Engineer: The target is the toxin CcdB from Pseudomonadota: MGRYDVYANPEASERKQTPYFVDVQNDYIDALGTRVVVPLRRESVFGPRARNLNPAFTVGADNVVLDTAALGAVPLVDLRKAVANLRDERAAIQEALDTLFGAY

The starting binder is a nanobody: EVQLVESGGGLVQAGGSLRLFCAASGFTFSEYIMAWLRQAPGKRREWVAMILFNGTTAYADSVKDRFTISRDNAKNTVSLQMNSLKPEDTAIYFCAALRIEHGEPPKYTKHWGQGTQVTVSS

Co-folded model of the target and the binder:
Amino acid sequence: MGRYDVYANPEASERKQTPYFVDVQNDYIDALGTRVVVPLRRESVFGPRARNLNPAFTVGADNVVLDTAALGAVPLVDLRKAVANLRDERAAIQEALDTLFGAY
Amino acid sequence: EVQLVESGGGLVQAGGSLRLFCAASGFTFSEYIMAWLRQAPGKRREWVAMILFNGTTAYADSVKDRFTISRDNAKNTVSLQMNSLKPEDTAIYFCAALRIEHGEPPKYTKHWGQGTQVTVSS
């Protein structure tokens, strides 16, 4: 389990809109039993993207958008086996986090 | 009035440590994600660390295992322990607060302080 790992959304009723979460936490999980994740929304349902805040990626056959403003903590028990890894997109993810917190 | 006031910056030798503090007032601190950003000369301001309401933390790759963010909701403070400092950590460090109200579009409320200088000499 590591940063940039992509997990399927455990909530089946949400998967049409939000098929995945990406892990943006680079620390080993400890006393809290949670991970900081960002939802990956289907591009077809996300709507207008703010370019630096909401970069788009491909996960398997899915076109997805990083919904950076919806970051949150997810219990570790809800994260199964990673289905992909977005380490190659780390610069875009960093820029999205920079933008979220008010970087230029 | 909203205030975020950073302190604890200074000059330190490479390999050394500093602890930054941020005192917050004028908003409901427990409703905010808190973060540290930094800006080196001639560079964009970059996110360094964040801490969610429940204490869950995340860090930029450049500082993982060296920096630790913490918050005290009773005192309305956030801190950044910086260990094993390198010259490339030289920057102005800013405390930031973010509240997101979900909707279409989501509403963001962002605050940041004036910053505190950290200088790491070789």

Where do they meet?

Analyst: The site centres on target F101, surrounded by binder I33, A35, L37, W47, M50 and L98. The binder's CDR2 loop runs past target T34, V36 and N26, while CDR3 covers target A69 and L100. Numbering is sequential along each chain, with no antibody scheme. All structures and effects here come from a structural model, so they are plausible predictions that remain unverified.

Engineer: What does A58Y+Y108W do? Binder A58 rests against target V36, and Y108 against target A69 and L100.

Analyst: Computed binding goes down sharply, and the variant has no reliable placement on the target. Both swaps add bulk, so crowding is plausible, but neither can be blamed individually.

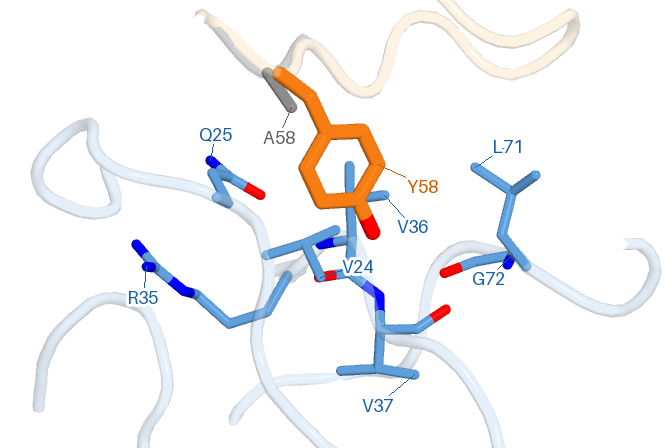
A58Y is overlaid on the starting pose near target V24, V36 and L71, with the old side chain gray, the new one orange and target residues blue. Only one of the repeated predictions is pictured each time, with dashes for its possible hydrogen bonds; the discussion ignores those that don't recur across predictions.

Engineer: And G55Y+L98N? Binder G55 grazes target L32, while L98 lies against target L100 and F101.

Analyst: The pair is predicted to be deleterious, and its binding geometry is uncertain. Asparagine may suit that greasy patch poorly, or the loop may need glycine's flexibility.

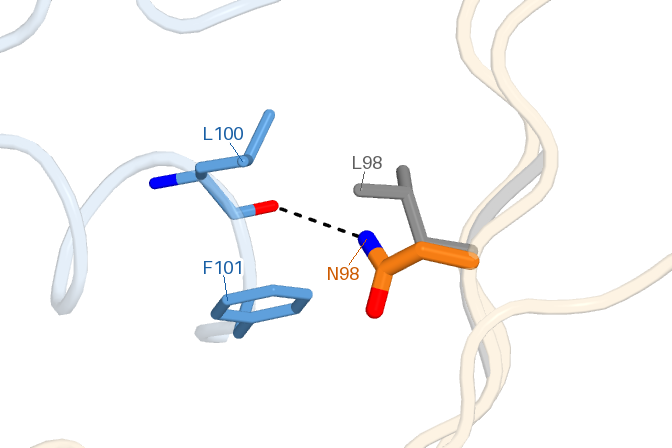
L98N is shown beside target L100 and F101.

Engineer: Binder T57 only brushes target Q25 and V36. What about T57Y?

Analyst: It is predicted to be neutral, so the start remains the working design. Y57 makes a backbone hydrogen bond to target Q25, and binder W112 gains one to the backbone of target F101. Neither uses the new ring, which may explain why it adds little.

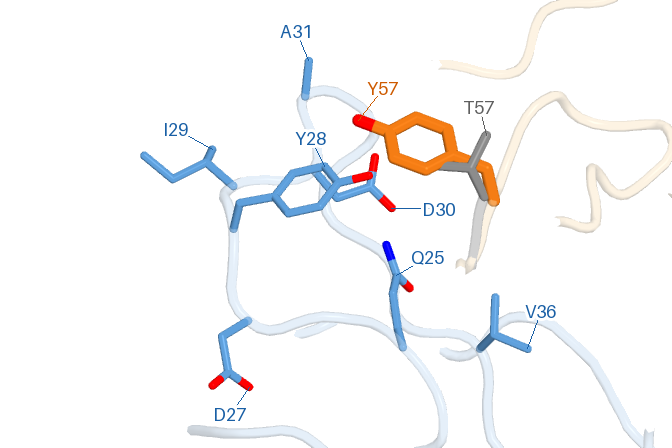
T57Y is shown near target Q25, D30 and V36.

Engineer: How does I100W fare? That binder isoleucine sits against target A69.

Analyst: This variant is expected to be a weaker binder. No dependable pose emerges, so I can only suggest that tryptophan is too large for the space there.

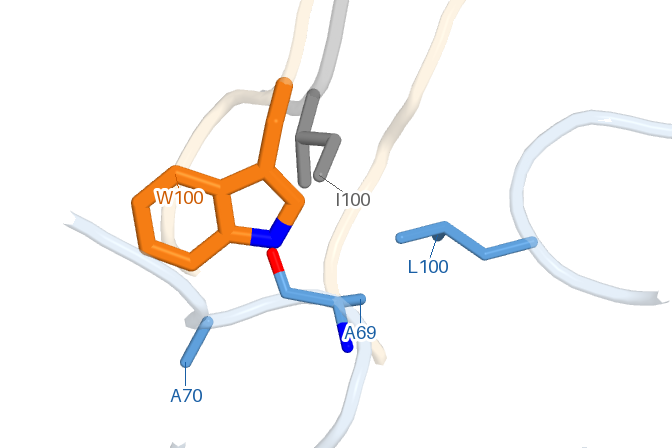
I100W is shown with target A69, A70 and L100.

Engineer: Binder T56 hydrogen-bonds to target T34 and touches V36 and A73. What happens with T56S?

Analyst: Computed binding goes up, and this becomes the working design. Serine keeps the bond to T34 but sheds the packing. Binder L52 and A58 also lose contact with target A73 and V36, respectively, while binder W112 gains a hydrogen bond to the target F101 backbone. The hydroxyl seems to be the useful part, and removing the methyl may let the binder settle more comfortably.

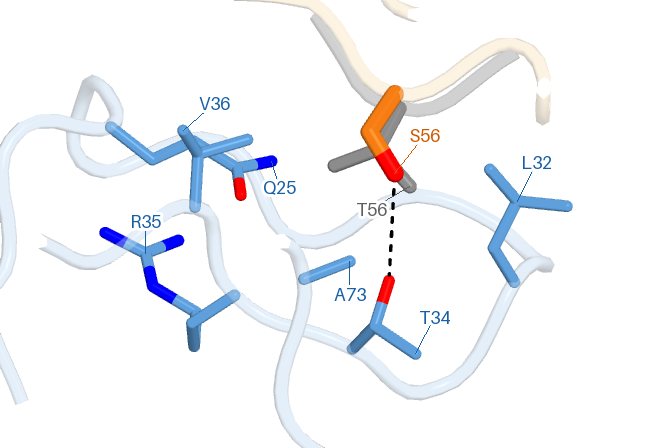
T56S is shown among target T34, V36 and A73.

Engineer: What about Y108T, where the tyrosine now leans on target A69?

Analyst: It is predicted to be tolerated, with no gain, so Y108 stays. Threonine scarcely reaches A69, while binder L52 picks up target L71 and A73. The aromatic ring appears dispensable.

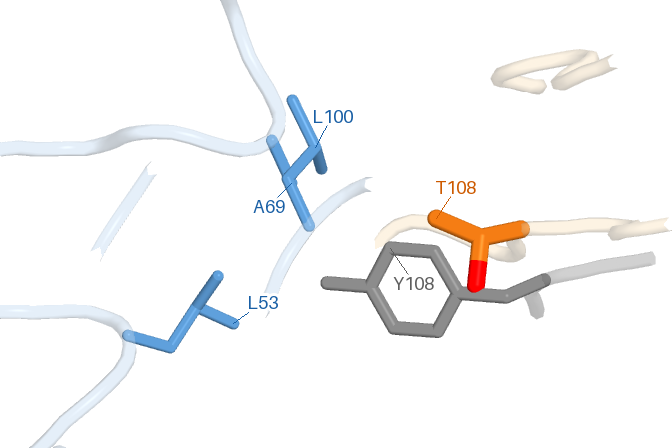
Y108T is shown near target L53, A69 and L100.

Engineer: Binder Y59 makes backbone hydrogen bonds to target R3 and N26, and rests against N26. What does Y59N do?

Analyst: The predicted effect is positive, and N59 joins S56 in the working design. Asparagine keeps the same contacts, so they don't explain the gain, though backbone bonds can readily survive a change of side chain.

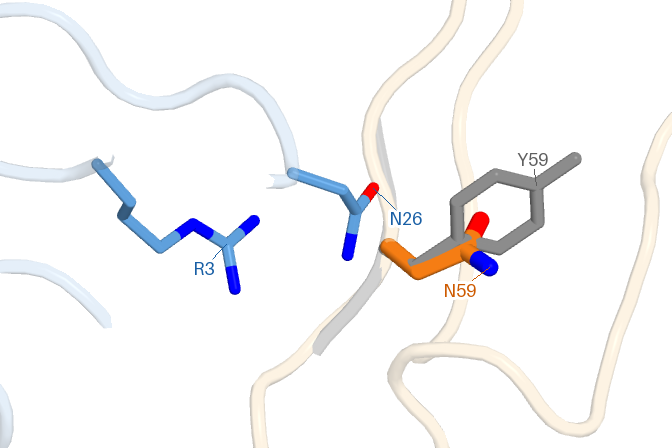
Y59N is shown beside target R3 and N26.

Engineer: Binder A35 touches target F101. How does A35F compare?

Analyst: It is predicted to be damaging. F35 still meets F101, and contacts form elsewhere, but hydrogen bonds disappear from binder W47 to target Q94, K110 to target T99, and W112 to target F101. The larger side chain probably wedges the surfaces apart.

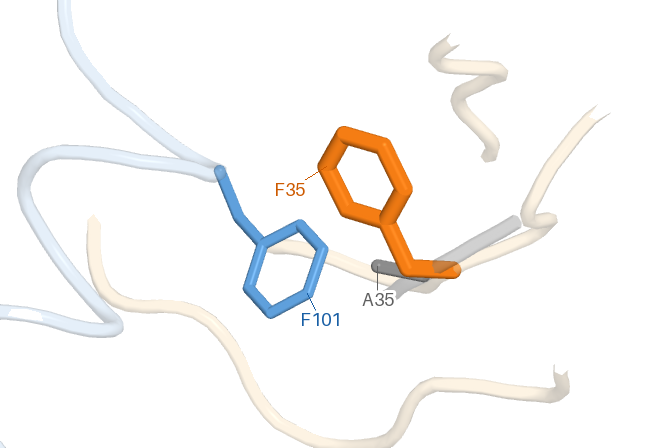
A35F is shown with target F101.

Engineer: And I33L? Binder I33 also lies against target F101.

Analyst: Computed binding hardly moves, and I33 stays. Leucine only skims target L71 and F101, and binder W112 loses its packing against F101. This position seems to accept a similarly sized hydrophobe despite the looser fit.

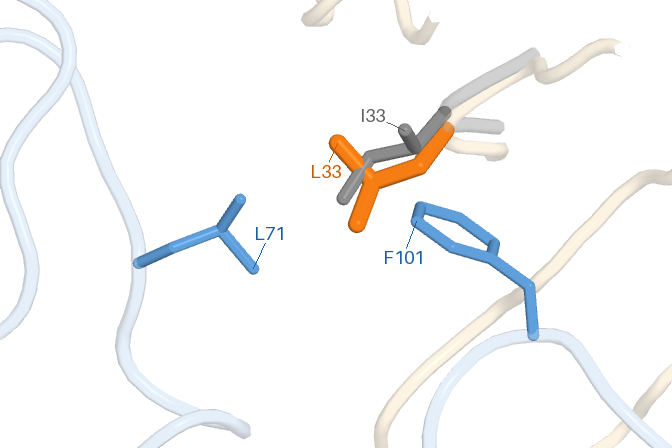
I33L is shown near target L71 and F101.

Engineer: What if A35M puts a flexible chain where alanine meets target F101?

Analyst: The predicted effect is negative. Methionine touches F101, but binder I33 and L37 no longer do, and W47 loses its bond to target Q94. Even flexible bulk appears to displace its neighbours.

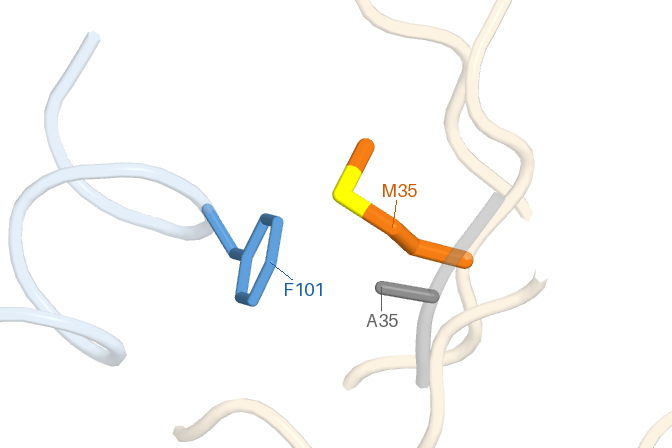
A35M is shown beside target F101.

Engineer: And A35Y, at that same contact with target F101?

Analyst: Computed binding goes down. Tyrosine touches F101 and hydrogen-bonds to its backbone, but binder L37 loses target F101, M50 loses target L71, and W47 loses its bond to target Q94. That bond breaks with phenylalanine, methionine and tyrosine alike, suggesting there is room only for something small.

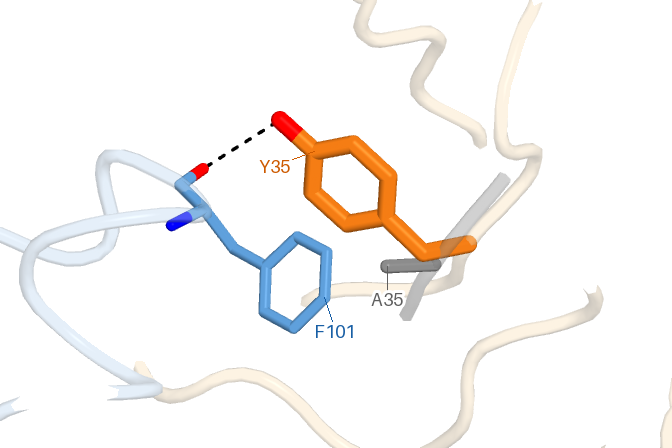
A35Y is shown next to target F101.

Engineer: Binder S56 hydrogen-bonds to target T34. What does S56M give?

Analyst: A weaker binder is expected. Methionine lies against target T34 and V36 but gives up the hydrogen bond. Nonpolar contact apparently cannot replace a small hydroxyl here.

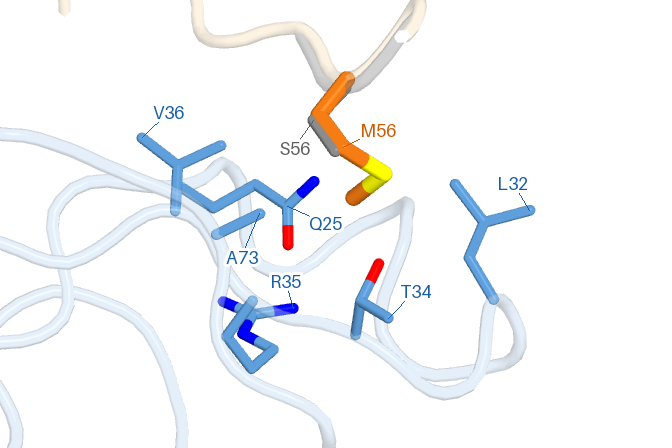
S56M is shown among target L32, T34 and V36.

Engineer: How about S56T+Y108I, changing the serine bonded to target T34 and the tyrosine on target A69?

Analyst: Together they are predicted to be deleterious. Threonine keeps the bond and adds packing against target T34, V36 and A73, while isoleucine just grazes target A69 and L100. This fits the earlier preference for serine, although isoleucine may contribute.

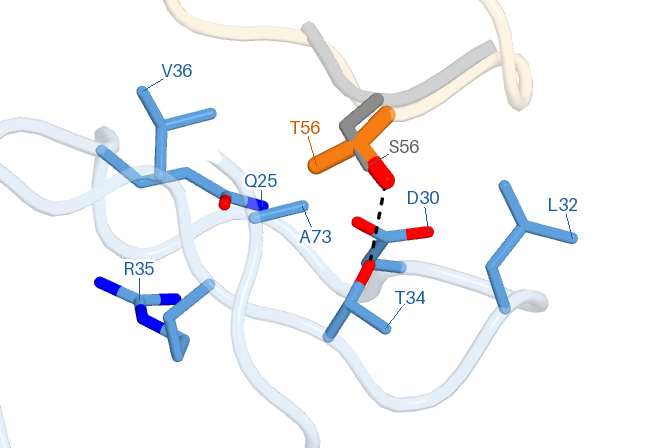
S56T is shown with target T34, V36 and A73.

Engineer: And S56M+K110Y? Binder S56 bonds to target T34, and K110 to the backbone of target T99, L100 and G102.

Analyst: Computed binding goes down steeply. M56 spreads over target L32, T34, R35 and V36 without the hydrogen bond. Y110 touches target F101 and G102 but bonds only to L100. Since S56M alone costs less, K110Y probably adds harm. Lysine's charged tip may better suit the backbone carbonyls at the end of the target helix.

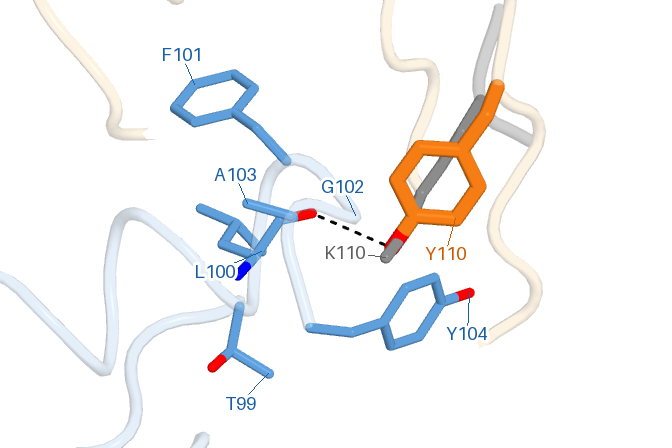
K110Y is shown along target T99, L100, F101 and G102.

Engineer: What about I33P+S56D, at the contacts with target F101 and T34, respectively?

Analyst: The variant is predicted to be severely damaging and cannot be placed with confidence. Proline could distort the binder backbone, and aspartate could bury an unpaired charge, but their effects can't be separated.

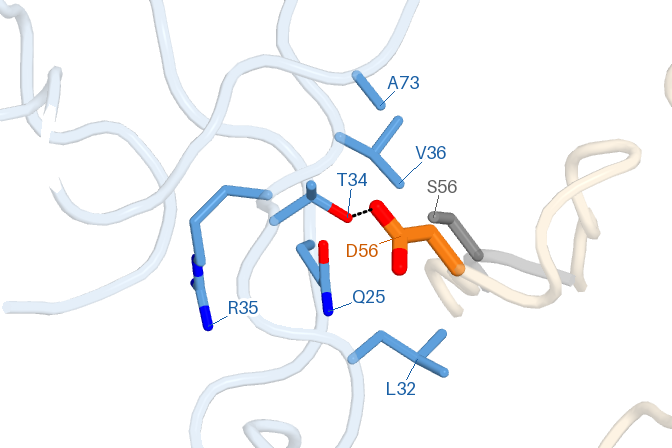
S56D is shown near target T34, R35 and V36.

Engineer: Binder L52 sits against target G72. What does L52W do?

Analyst: It is expected to make a much weaker binder, with no trustworthy pose. Contact with glycine means lying close to the target backbone, which probably leaves little room for tryptophan.

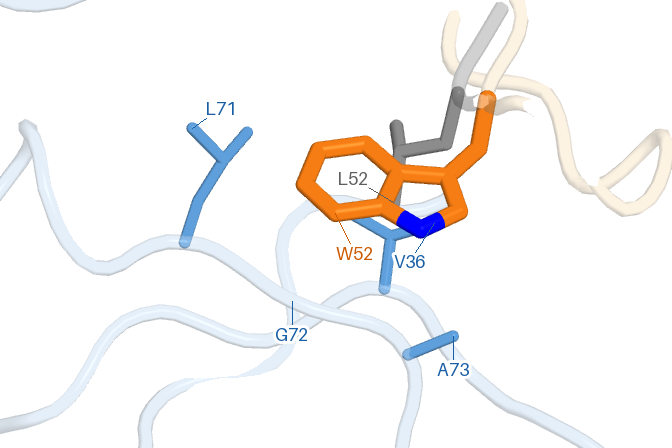
L52W is shown among target V36, L71, G72 and A73.

Engineer: And R99L+Y108L? Binder R99 has no consistent target contact, and Y108 rests on target A69.

Analyst: The pair is predicted to be beneficial, and both swaps enter the working design. L99 still has no lasting contact, and L108 only brushes target A69 and L100. The contacts don't account for the gain. A change in CDR3 shape is possible, but neither swap can take sole credit.

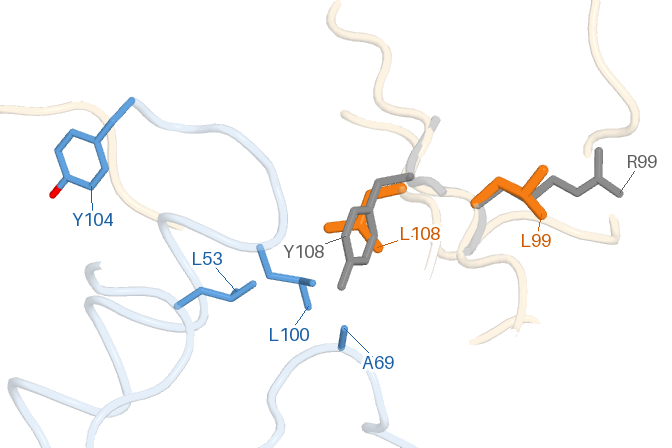
R99L+Y108L is shown with target L53, A69, L100 and Y104.

Engineer: How does L98T+L108R fare? Binder L98 presses against target L100 and F101, while L108 skims target A69 and L100.

Analyst: The predicted effect is strongly negative. T98 hardly reaches those same partners, and R108 only grazes target L53, T99 and L100. Binder T57, K110 and W112 lose hydrogen bonds to target Q25, L100 and F101, respectively. Reduced hydrophobic packing and a charge beside leucines could both contribute.

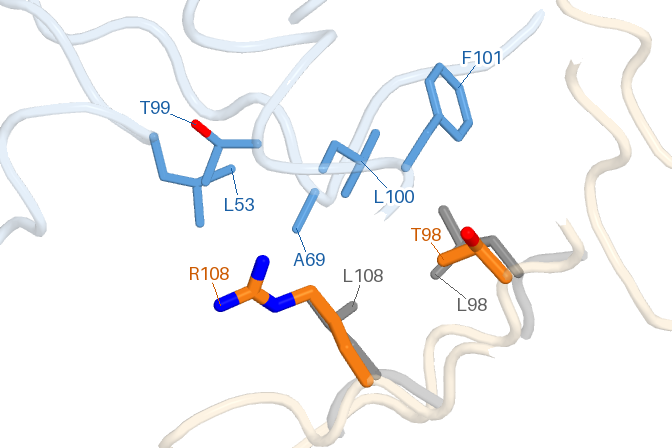
L98T+L108R is shown near target L53, T99, L100 and F101.

Engineer: Which design is best overall?

Analyst: The one carrying T56S+Y59N+R99L+Y108L, which is expected to be a much stronger binder than the start and has a confidently modelled interface. Its sequence is: EVQLVESGGGLVQAGGSLRLFCAASGFTFSEYIMAWLRQAPGKRREWVAMILFNGSTANADSVKDRFTISRDNAKNTVSLQMNSLKPEDTAIYFCAALLIEHGEPPKLTKHWGQGTQVTVSS

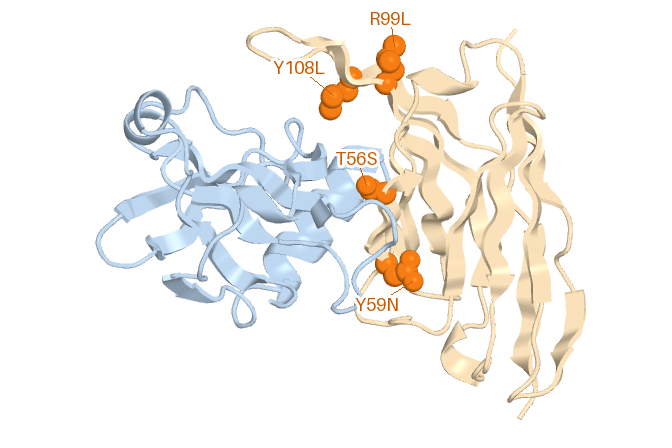
The final complex is shown with the target pale blue, the binder pale orange and the side chains that differ from the start as orange spheres.

Engineer: So what does this target want from a binder?

Analyst: The predictions favor a snug hydrophobic pocket around target F101, built from binder I33, A35, L37, W47, M50 and L98, with position 35 kept small. Binder K110 and W112 hydrogen-bond to the nearby target backbone. Elsewhere they favor a small hydroxyl at binder 56 for target T34, and asparagine over tyrosine at 59. Binder D61 pairs with target R3, though no swap tests it. Position 108 needs no ring, and leucine there is favored together with leucine at 99.

They argue against bulk at binder 35 and 56 and tryptophan at 52 or 100. Less certainly, because the evidence comes from paired swaps, they disfavor polar residues at 98 and tyrosine at 110. At this site, preserving the fit and its hydrogen bonds appears to matter more than adding contacts.